# Design review: an antibody Fv against a Haloferax MarR family regulator

Target, a MarR family transcriptional regulator from Haloferax: MTEPTRDERVELALDLLAHLEADELSLAEVVDRIETVTTDPTLTRDILDTAELRGIIERDGGRVRHNRGGTFVRFESQVVQREGDFDCRRCGASISTGHFVRFESGELGPFGSSCIRKVLGRE

Starting Fv, with VH and VL each numbered sequentially: VH: EVQLVESGGGLVQPGGSLRLSCAASGFTFSGLSMNWVRQAPGKGLEWVGEILKFNRGGTTHYAESVKGRFTISRDDSKNSLYLQMNSLKTEDTAVYYCARLGPVFDKGTSGVYLDVPWGQGTTVTVSS VL: DIVMTQTPLSLSVTPGQPASISCKSSQSLQVGRDLNLLNWVLQKPGQSPQRLIYEASLRDSGVPDRFSGSGSGTDFTLKISRVEAEDVGVYYCMQDLELYTFGQGTKLEIK

Computed backbone of the complex, before any changes:
């Protein structure tokens, strides 16, 4: 198993942000999602800056507006369930079924069933 | 040059109305939310309200002290921001600034997310 | 509504000496692990306000490094390591987490 590189983490987070279903989020809500990829504050700032430069988001203080409509995650084809002994990447809870989202840049997970919906902006 | 210039201040009686203008130049005005901030004589700064960029519906938000009396609008074709003030009170006496309060996001891209200096302000005096 | 409280409201400093201004918010301004939506703004006599510090600790372009911001959550500090004559004016903290709110201001004077 290899740990994702810094660049791989950036691209994974950008894919996550590009697939959010909400048009508007608080900065806290956006950072909550980024923290499922990385908790490094420097990398978090780089991800926010890059997302804005690529036109994925617009930031205005504590508000974030999602610029790209379009492709939402299709649970039937992009979410994979695996059995195991996991800790949810969002909330840290012990789970026996992990949900993983497949993006072009890689796979994000594991999540519990409710947390994956929150991360993707379905809640 | 990046610049904001306010105009339209003056003397008005309580209950009166006044319309302030802010002319923007040197940056992409239509891409930014904009704000009004005021300062009463001898007092601190007070946020008045904001207007979001037009492709986000041009939504406005106001401080409670002015809600229902003040209206912010913008005309992106003229790079201009406006503040319509109705039912004016003596406590509305202040210098009014237009400003970009949002975070600076500048990675060397000119004209998009630069630091925008505050305008010099325009004075509104509400007195009988 | 987030209330911002500054102390002191007035400060008189001998040139070359340090100065420190405190700002407290009624709610945490922290987002995630290390983002704090707190700004410092200076209004020099007869001038329009200008931002000095954003996100609690990041200096705007052209701001001398004798200015430093620190703090997190609800408690923030602006420090000037060596006060100079051009530093006189009124310093405001401002939160930008939920709309915008300014502190009352701290007037800095030279003794």
């Amino acid at each position: 198993m290899t740990e994702p590189t810094r660049d791989e983490r950036v691209e994974l987070a950008l894919d996550l942000l590009a697939h959010l279903e909400a048009d508007e989020l608080s900065l806290a809500e956006v950072v909550d999602r980024i923290e499922t990829v990385t908790t490094d504050p420097t990398l978090t700032r780089d991800i926010l800056d890059t997302a804005e430069l690529r036109g994925i988001i617009e930031r205005d203080g504590g508000r974030v507006r999602h610029n790209r409509g379009g492709t939402f995650v299709r649970f039937e084809s992009q979410v994979v369930q695996r059995e195991g002994d996991f800790d949810c990447r969002r909330c840290g809870a012990s789970i026996s079924t992990g949900h993983f989202v497949r993006f072009e840049s890689g796979e994000l997970g594991p999540f519990g069933s409710s947390c994956i919906r929150k991360v993707l902006g379905r809640e | 040059e990046v610049q904001l210039v306010e105009s339209g201040g003056g003397l008005v009686q309580p209950g009166g109305s006044l319309r302030l203008s802010c002319a923007a130049s040197g940056f992409t005005f239509s891409g930014l939310s904009m704000n009004w901030v005021r300062q009463a004589p001898g007092k601190g700064l007070e946020w008045v309200g904001e207007i979001l960029k037009f492709n986000r519906g041009g939504t406005t938000h106001y401080a409670e002290s002015v809600k229902g009396r003040f209206t912010i609008s913008r005309d992106d074709s003229k790079n201009s921001l406006y503040l319509q003030m109705n039912s004016l009170k003596t406590e509305d006496t202040a210098v009014y600034y237009c400003a970009r309060l949002g975070p600076v996001f500048d990675k060397g891209t000119s004209g998009v997310y630069l630091d925008v200096p505050w305008g010099q302000g325009t004075t509104v005096t509400v007195s009988s | 509504d987030i209330v911002m409280t500054q102390t002191p409201l007035s400060l008189s400093v001998t040139p070359g000496q340090p100065a420190s201004i405190s700002c407290k918010s009624s709610q945490s301004l922290q987002v995630g692990r290390d983002l704090n939506l707190l700004n410092w703004v200076l209004q020099k006599p007869g001038q329009s306000p200008q931002r000095l510090i954003y996100e609690a600790s990041l200096r705007d372009s052209g701001v001398p490094d004798r200015f430093s911001g620190s703090g997190s959550g609800t408690d923030f500090t602006l420090k000037i390591s060596r006060v100079e004559a051009e530093d006189v004016g009124v310093y405001y903290c401002m939160q930008d987490l939920e709309l915008y709110t300014f502190g009352q201001g701290t007037k800095l004077e030279i003794k």

All structures and binding effects described here are computed predictions, and none has been measured.

## The CDR-H3 and CDR-L1 contacts and their surroundings

Predicted engagement of the target by the VH S33->I/VH F105->V/VL G32->S mutant wanes against the starting design, which serves as the baseline. There, VH S33 hydrogen-bonds to target D60, and VH F105 rests against target E52 and L53. The mutant cannot be placed reliably, but losing the hydroxyl or the large ring could explain the drop.

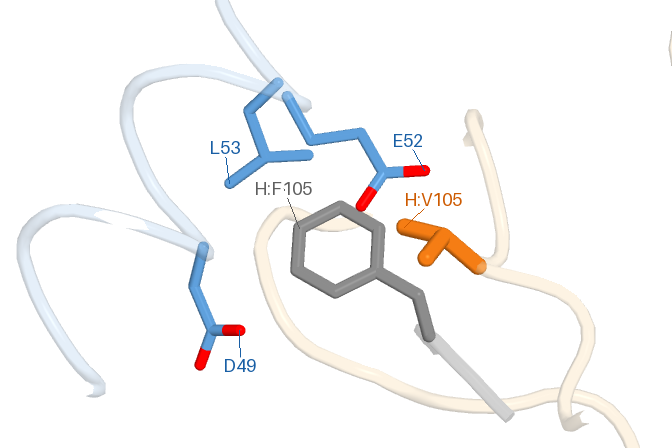
VH F105->V, overlaid on the baseline pose near target D49, E52 and L53, with the old side chain gray, the new one orange and target residues blue. Here and below, any dashes link polar atoms that lie close in one sampled model; the description keeps to bonds found in a majority of the models.

VH E50->Y/VH K107->Q/VL V31->Y is expected to leave the binder holding the target far less tightly. In the baseline, VH E50 forms a salt bridge with target R63, and VL V31 nestles against target L27, A28 and V31. No dependable pose emerges. Tyrosine removes the charge at the first site and may crowd the second.

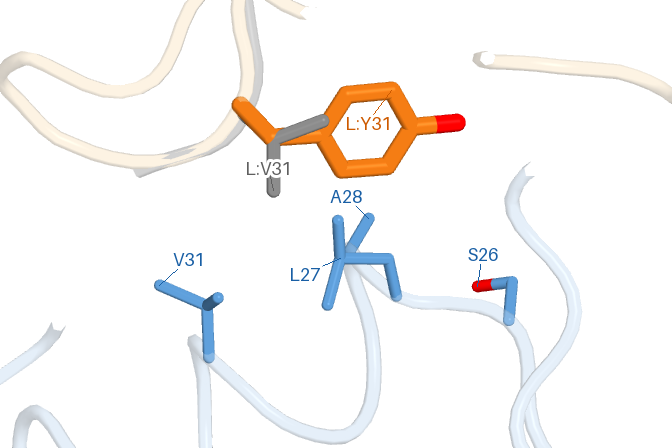
VL V31->Y beside target S26, L27, A28 and V31.

Under VH F105->L/VL L58->Q/VL D96->S, predicted affinity hardly moves, and the baseline stays. VH L105 keeps target E52 and trades L53 for D49, while VL Q58 lies more fully against target R45. VL S96 retains the hydrogen bond to target G62, which joins backbone atoms and so need not depend on aspartate.

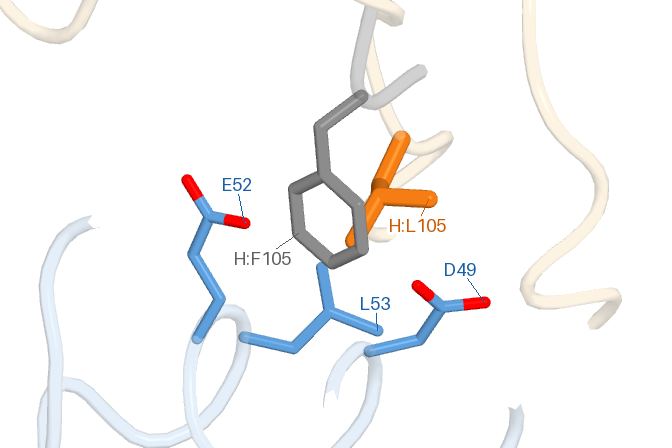
VH F105->L with target D49, E52 and L53.

The predicted effect of VL V31->A/VL L37->Q on affinity is strongly detrimental. Both original side chains touch target L27, part of a nonpolar patch. The mutant's placement is uncertain, but shrinking one and making the other polar plausibly leaves that patch poorly covered.

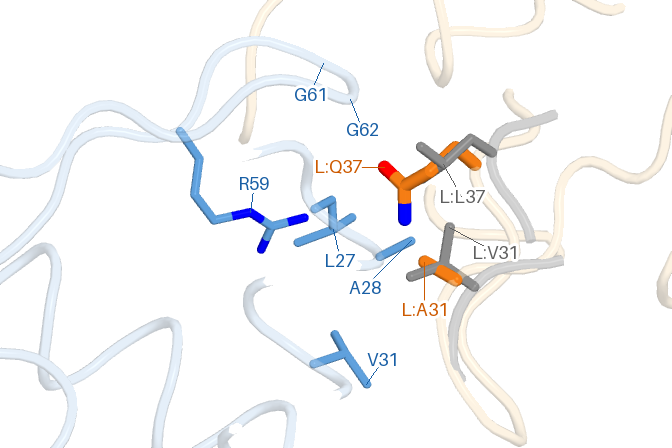
VL V31->A/VL L37->Q among target L27, A28, V31, R59, G61 and G62.

Modelled engagement by the VH Y113->I/VL G32->N/VL D34->K mutant falls sharply. In the baseline, VH Y113 has no steady partner, VL G32 grazes target V31 and E35, and VL D34 lies against target P41. A lysine near target R45 could be repelled, though without a reliable pose the cause stays open.

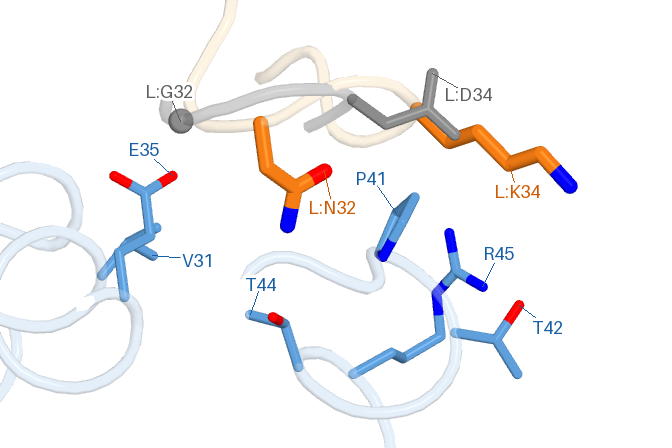
VL D34->K/VL G32->N near target V31, E35, P41 and R45.

VH K107->F/VL Y100->N is predicted to leave the Fv binding much less tightly. VH K107 only brushes target L53, whereas VL Y100 hydrogen-bonds to target D60. Asparagine may be too short to reach that carboxylate, but the new contacts are unresolved and either swap could contribute.

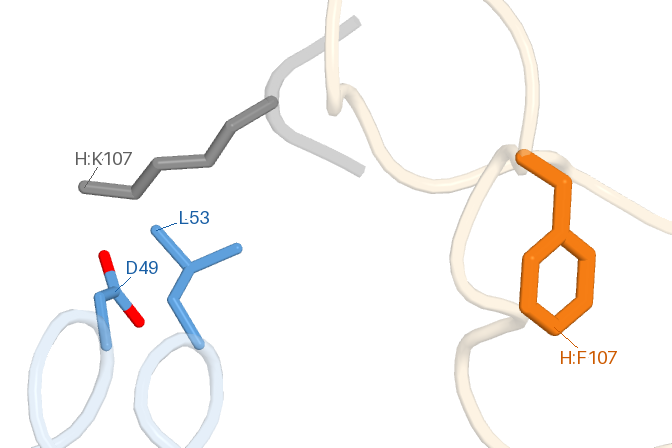
VH K107->F, overlaid on the baseline pose beside target D49 and L53.

Under VL G32->S/VL R33->K, computed affinity stays about level, so neither swap is kept. Serine skims target V31 and E35 as glycine does. Lysine loses the arginine's backbone hydrogen bond to target E35 and its contact with T39. New contacts may compensate: VL D34 gains a backbone hydrogen bond to target R45, and VL L35 reaches target L27.

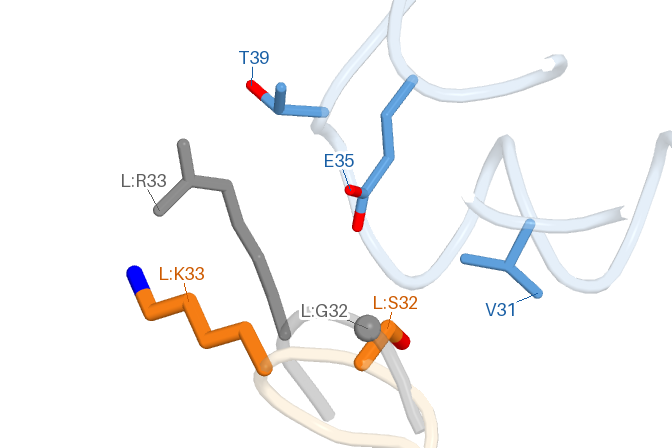
VL R33->K/VL G32->S with target V31, E35 and T39.

## The target's strands and flanking helices

The expected effect of VH S33->K/VH K107->I/VH Y113->N on affinity is detrimental. Of the original residues, only VH S33 has a firm contact, its hydrogen bond to target D60. Lysine would complement that charge but may be too long for the space. No trustworthy pose is available to confirm this.

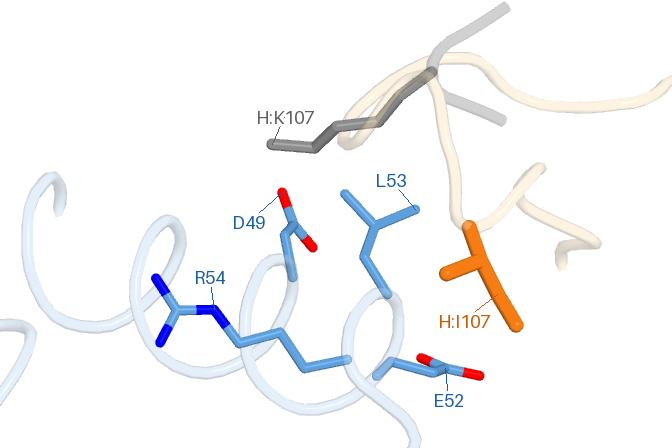
VH K107->I, overlaid on the baseline pose near target D49, E52, L53 and R54.

Predicted engagement by the VH F105->Y/VL V31->Y/VL D96->L mutant drops steeply. The swaps fall at the contacts with target E52 and L53, the L27 patch and the G62 backbone, respectively, and the mutant has no well-defined pose. Tyrosine at VL 31 again accompanies a large loss, which suggests crowding without isolating it.

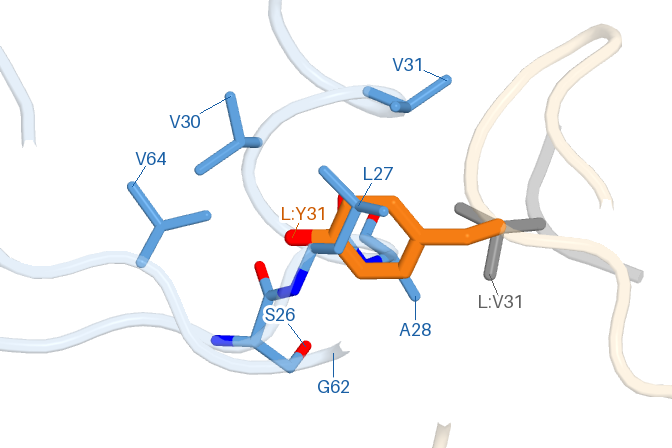
VL V31->Y, overlaid on the baseline pose among target residues including L27, A28, V30 and V31.

VH K107->I/VL L37->M/VL L97->H is expected to loosen the binder's hold. VL L37 sits against target L27, while VH K107 and VL L97 make only glancing contact with target L53 and G62, respectively. Flexible methionine may fit less well than branched leucine, although the new arrangement is uncertain.

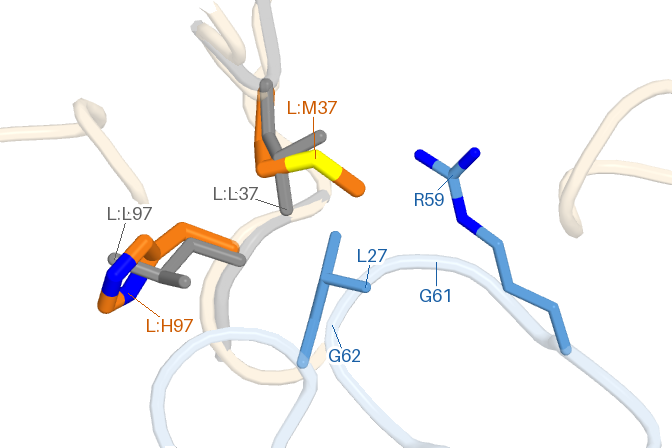
VL L37->M/VL L97->H, overlaid on the baseline pose by target L27, R59, G61 and G62.

Under VH K53->R/VH K107->H/VL L35->Q, predicted affinity moves far downward. In the baseline, VH K53 pairs with target E58, and VL L35 leans on target R45. Arginine preserves the charge, so its larger head group or the accompanying swaps may be responsible. The mutant is too poorly placed to tell.

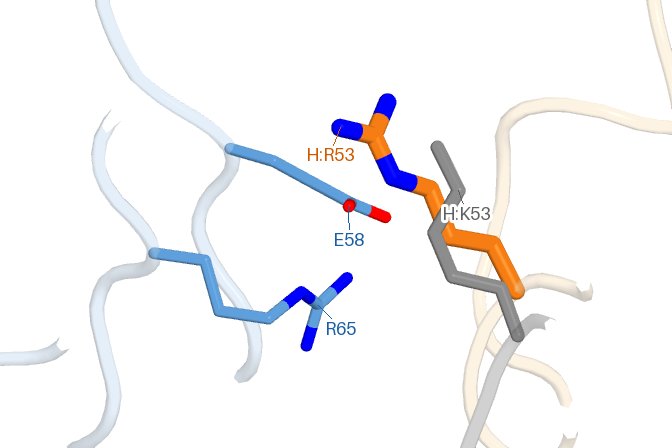
VH K53->R beside target E58 and R65.

Little effect on affinity is expected from VL R33->Y/VL E55->D, and the baseline is retained. Tyrosine lies against target E35 and T39 without the former backbone hydrogen bond. The shorter VL D55 keeps the salt bridge to target R59 but loses the one to R45. VL L37 adds contact with target G61, perhaps offsetting these losses.

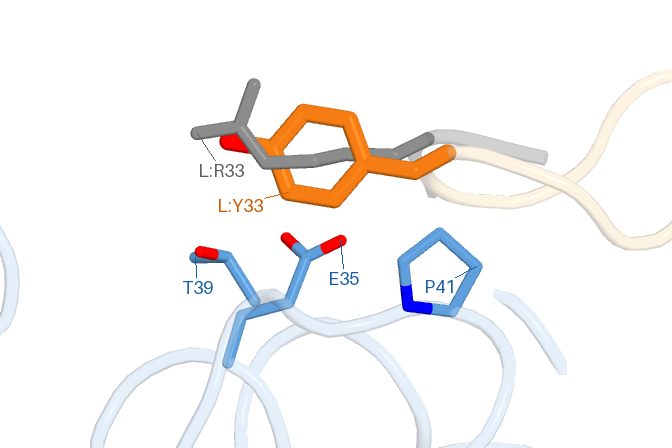
VL R33->Y with target E35, T39 and P41.

Computed engagement by the VH E50->R/VH R56->K mutant weakens greatly. VH E50 sits near the like-charged target D60 but bridges to R63, while VH R56 bridges to target E58 and lies along R65. No reliable pose results. Reversing the charge may turn attraction to target R63 into repulsion, and lysine lacks arginine's flat packing surface.

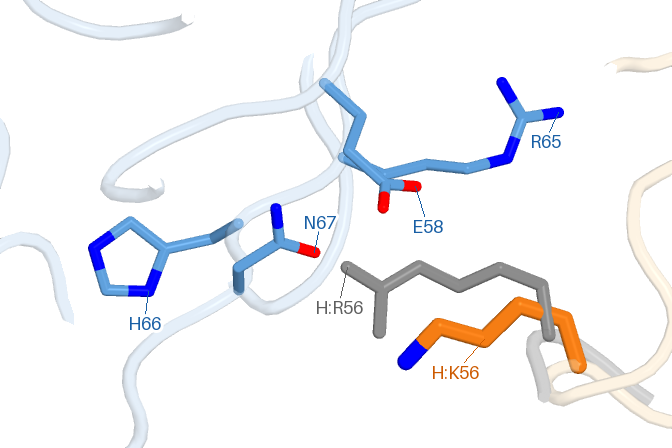
VH R56->K, overlaid on the baseline pose near target E58, R65, H66 and N67.

## The target helix from P41 to L53 and neighboring sites

The predicted effect of VH Y113->D/VL S57->D on affinity is beneficial, and this mutant becomes the baseline. VL S57 has no steady partner, whereas VL D57 forms a salt bridge with target R45. VL E55 also gains a backbone hydrogen bond to that arginine, and VL L35 and L37 reach target L27 and G61, respectively. VH 113 makes no steady contact in either form, so the new salt bridge is the likelier explanation, though the swaps are not tested apart.

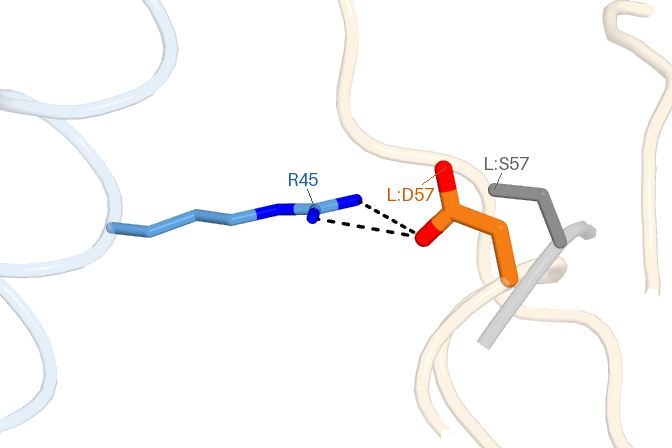
VL S57->D beside target R45.

Modelled engagement by the VH G111->I/VL V31->F/VL L37->S mutant falls far below the new baseline. There, VH G111 skims target L53, VL V31 covers the L27 patch, and VL L37 touches target L27 and G61. The mutant's position is unresolved. Phenylalanine may overfill the patch, serine may leave a gap, and isoleucine may strain the loop where glycine sits.

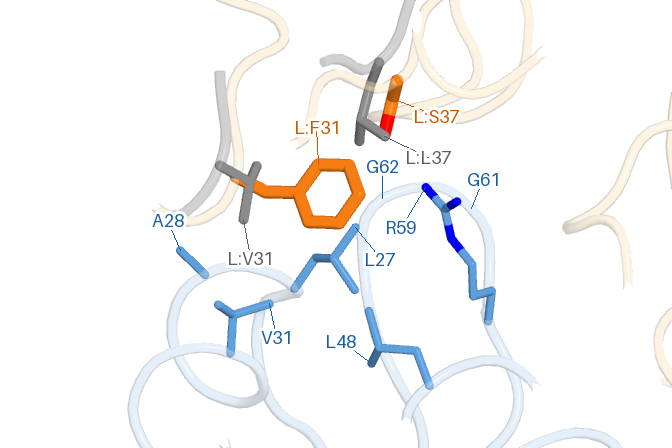
VL V31->F/VL L37->S among target residues including L27, A28, V31 and G61.

VH S110->P/VH D113->Y/VL D34->A is predicted to leave the Fv binding more tightly, and all three swaps enter the baseline. Where serine only grazes target L53, VH P110 rests against T50 and L53. The restored VH Y113 now lies against target D49 and hydrogen-bonds to it, and VH G111 adds a backbone hydrogen bond to the same residue. VL A34 still touches target P41.

The gain comes despite losing the salt bridge from VH R100 to target D60 and the recently added contacts of VL L35 and E55. Since VH Y113 has no steady contact in the starting design, proline may be shaping the loop to present it. Removing an acid near target D49 could also help.

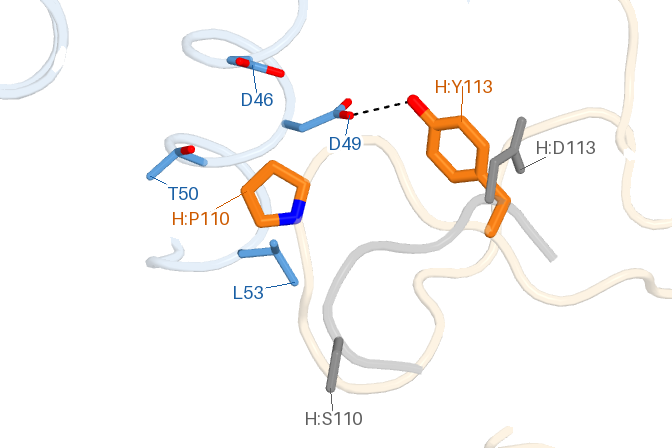
VH S110->P/VH D113->Y near target D46, D49, T50 and L53, with the previous binder overlaid on the new pose.

Under VH S33->R/VL G32->V, predicted affinity moves sharply downward. Arginine touches target D60 without serine's hydrogen bond and brings positive charge close to target R63, while VL V32 meets target V31. The pose shifts, and VH R56 loses its salt bridge and packing with target E58. These costs appear to outweigh the gains, which include a recovered bridge from VH R100 to target D60.

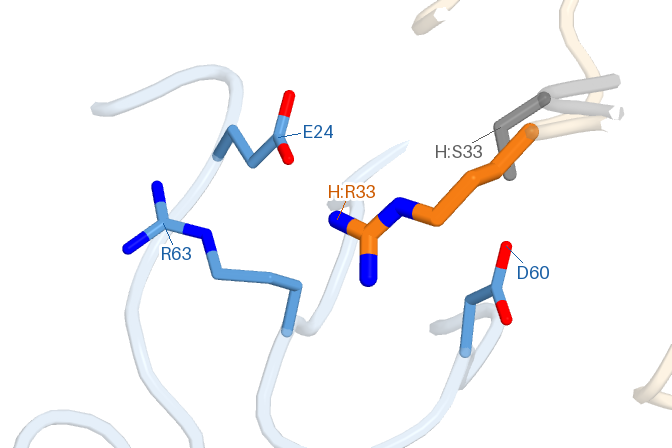
VH S33->R near target E24, D60 and R63, with the baseline overlaid on the new pose.

## The interface as a whole

The top-ranked design is VH S110->P/VL D34->A/VL S57->D, with VH 113 back at its original tyrosine: VH: EVQLVESGGGLVQPGGSLRLSCAASGFTFSGLSMNWVRQAPGKGLEWVGEILKFNRGGTTHYAESVKGRFTISRDDSKNSLYLQMNSLKTEDTAVYYCARLGPVFDKGTPGVYLDVPWGQGTTVTVSS VL: DIVMTQTPLSLSVTPGQPASISCKSSQSLQVGRALNLLNWVLQKPGQSPQRLIYEADLRDSGVPDRFSGSGSGTDFTLKISRVEAEDVGVYYCMQDLELYTFGQGTKLEIK

Its predicted binding is far better than the starting design's, and its interface is modelled with moderate confidence. The bridge from VL D57 to target R45 and the hydrogen bond from VL Y100 to target D60 are not among the final model's contacts, so both are tentative.

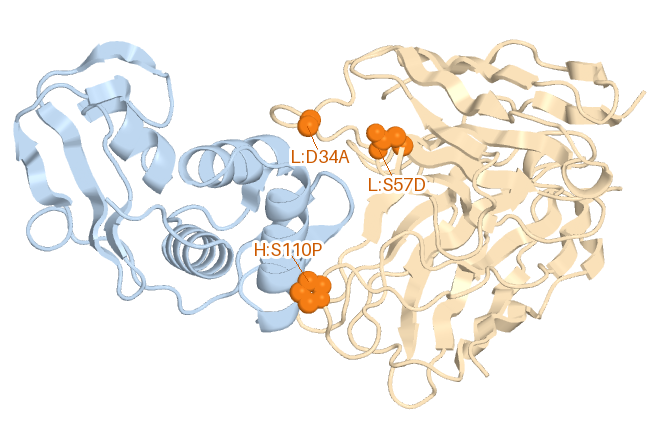
The final complex, with the target pale blue, the binder pale orange and side chains that differ from the start as orange spheres.

The predictions favor medium-sized aliphatic side chains, VL V31 and L37, on the target's L27 patch. Around target R45 they favor leucine at VL 35 and acids at VL 55 and probably VL 57, with VL 55 also pairing with target R59. Along target D49 to L53, they favor the rings of VH F105, P110 and Y113, with hydrogen bonds from that tyrosine and the VH G111 backbone. The target's strands call for a small hydroxyl at VH 33 facing D60, an acid at VH 50 facing R63, and basic VH K53 and R56 facing E58.

There is predicted latitude at VL 33, 34, 58 and 96, and for leucine at VH 105. Because every mutant combines swaps, the warnings are inferences. The predictions favor avoiding aromatics or alanine at VL 31, polar residues at VL 37, bulky replacements for VH S33, and loss of the negative charge at VH 50.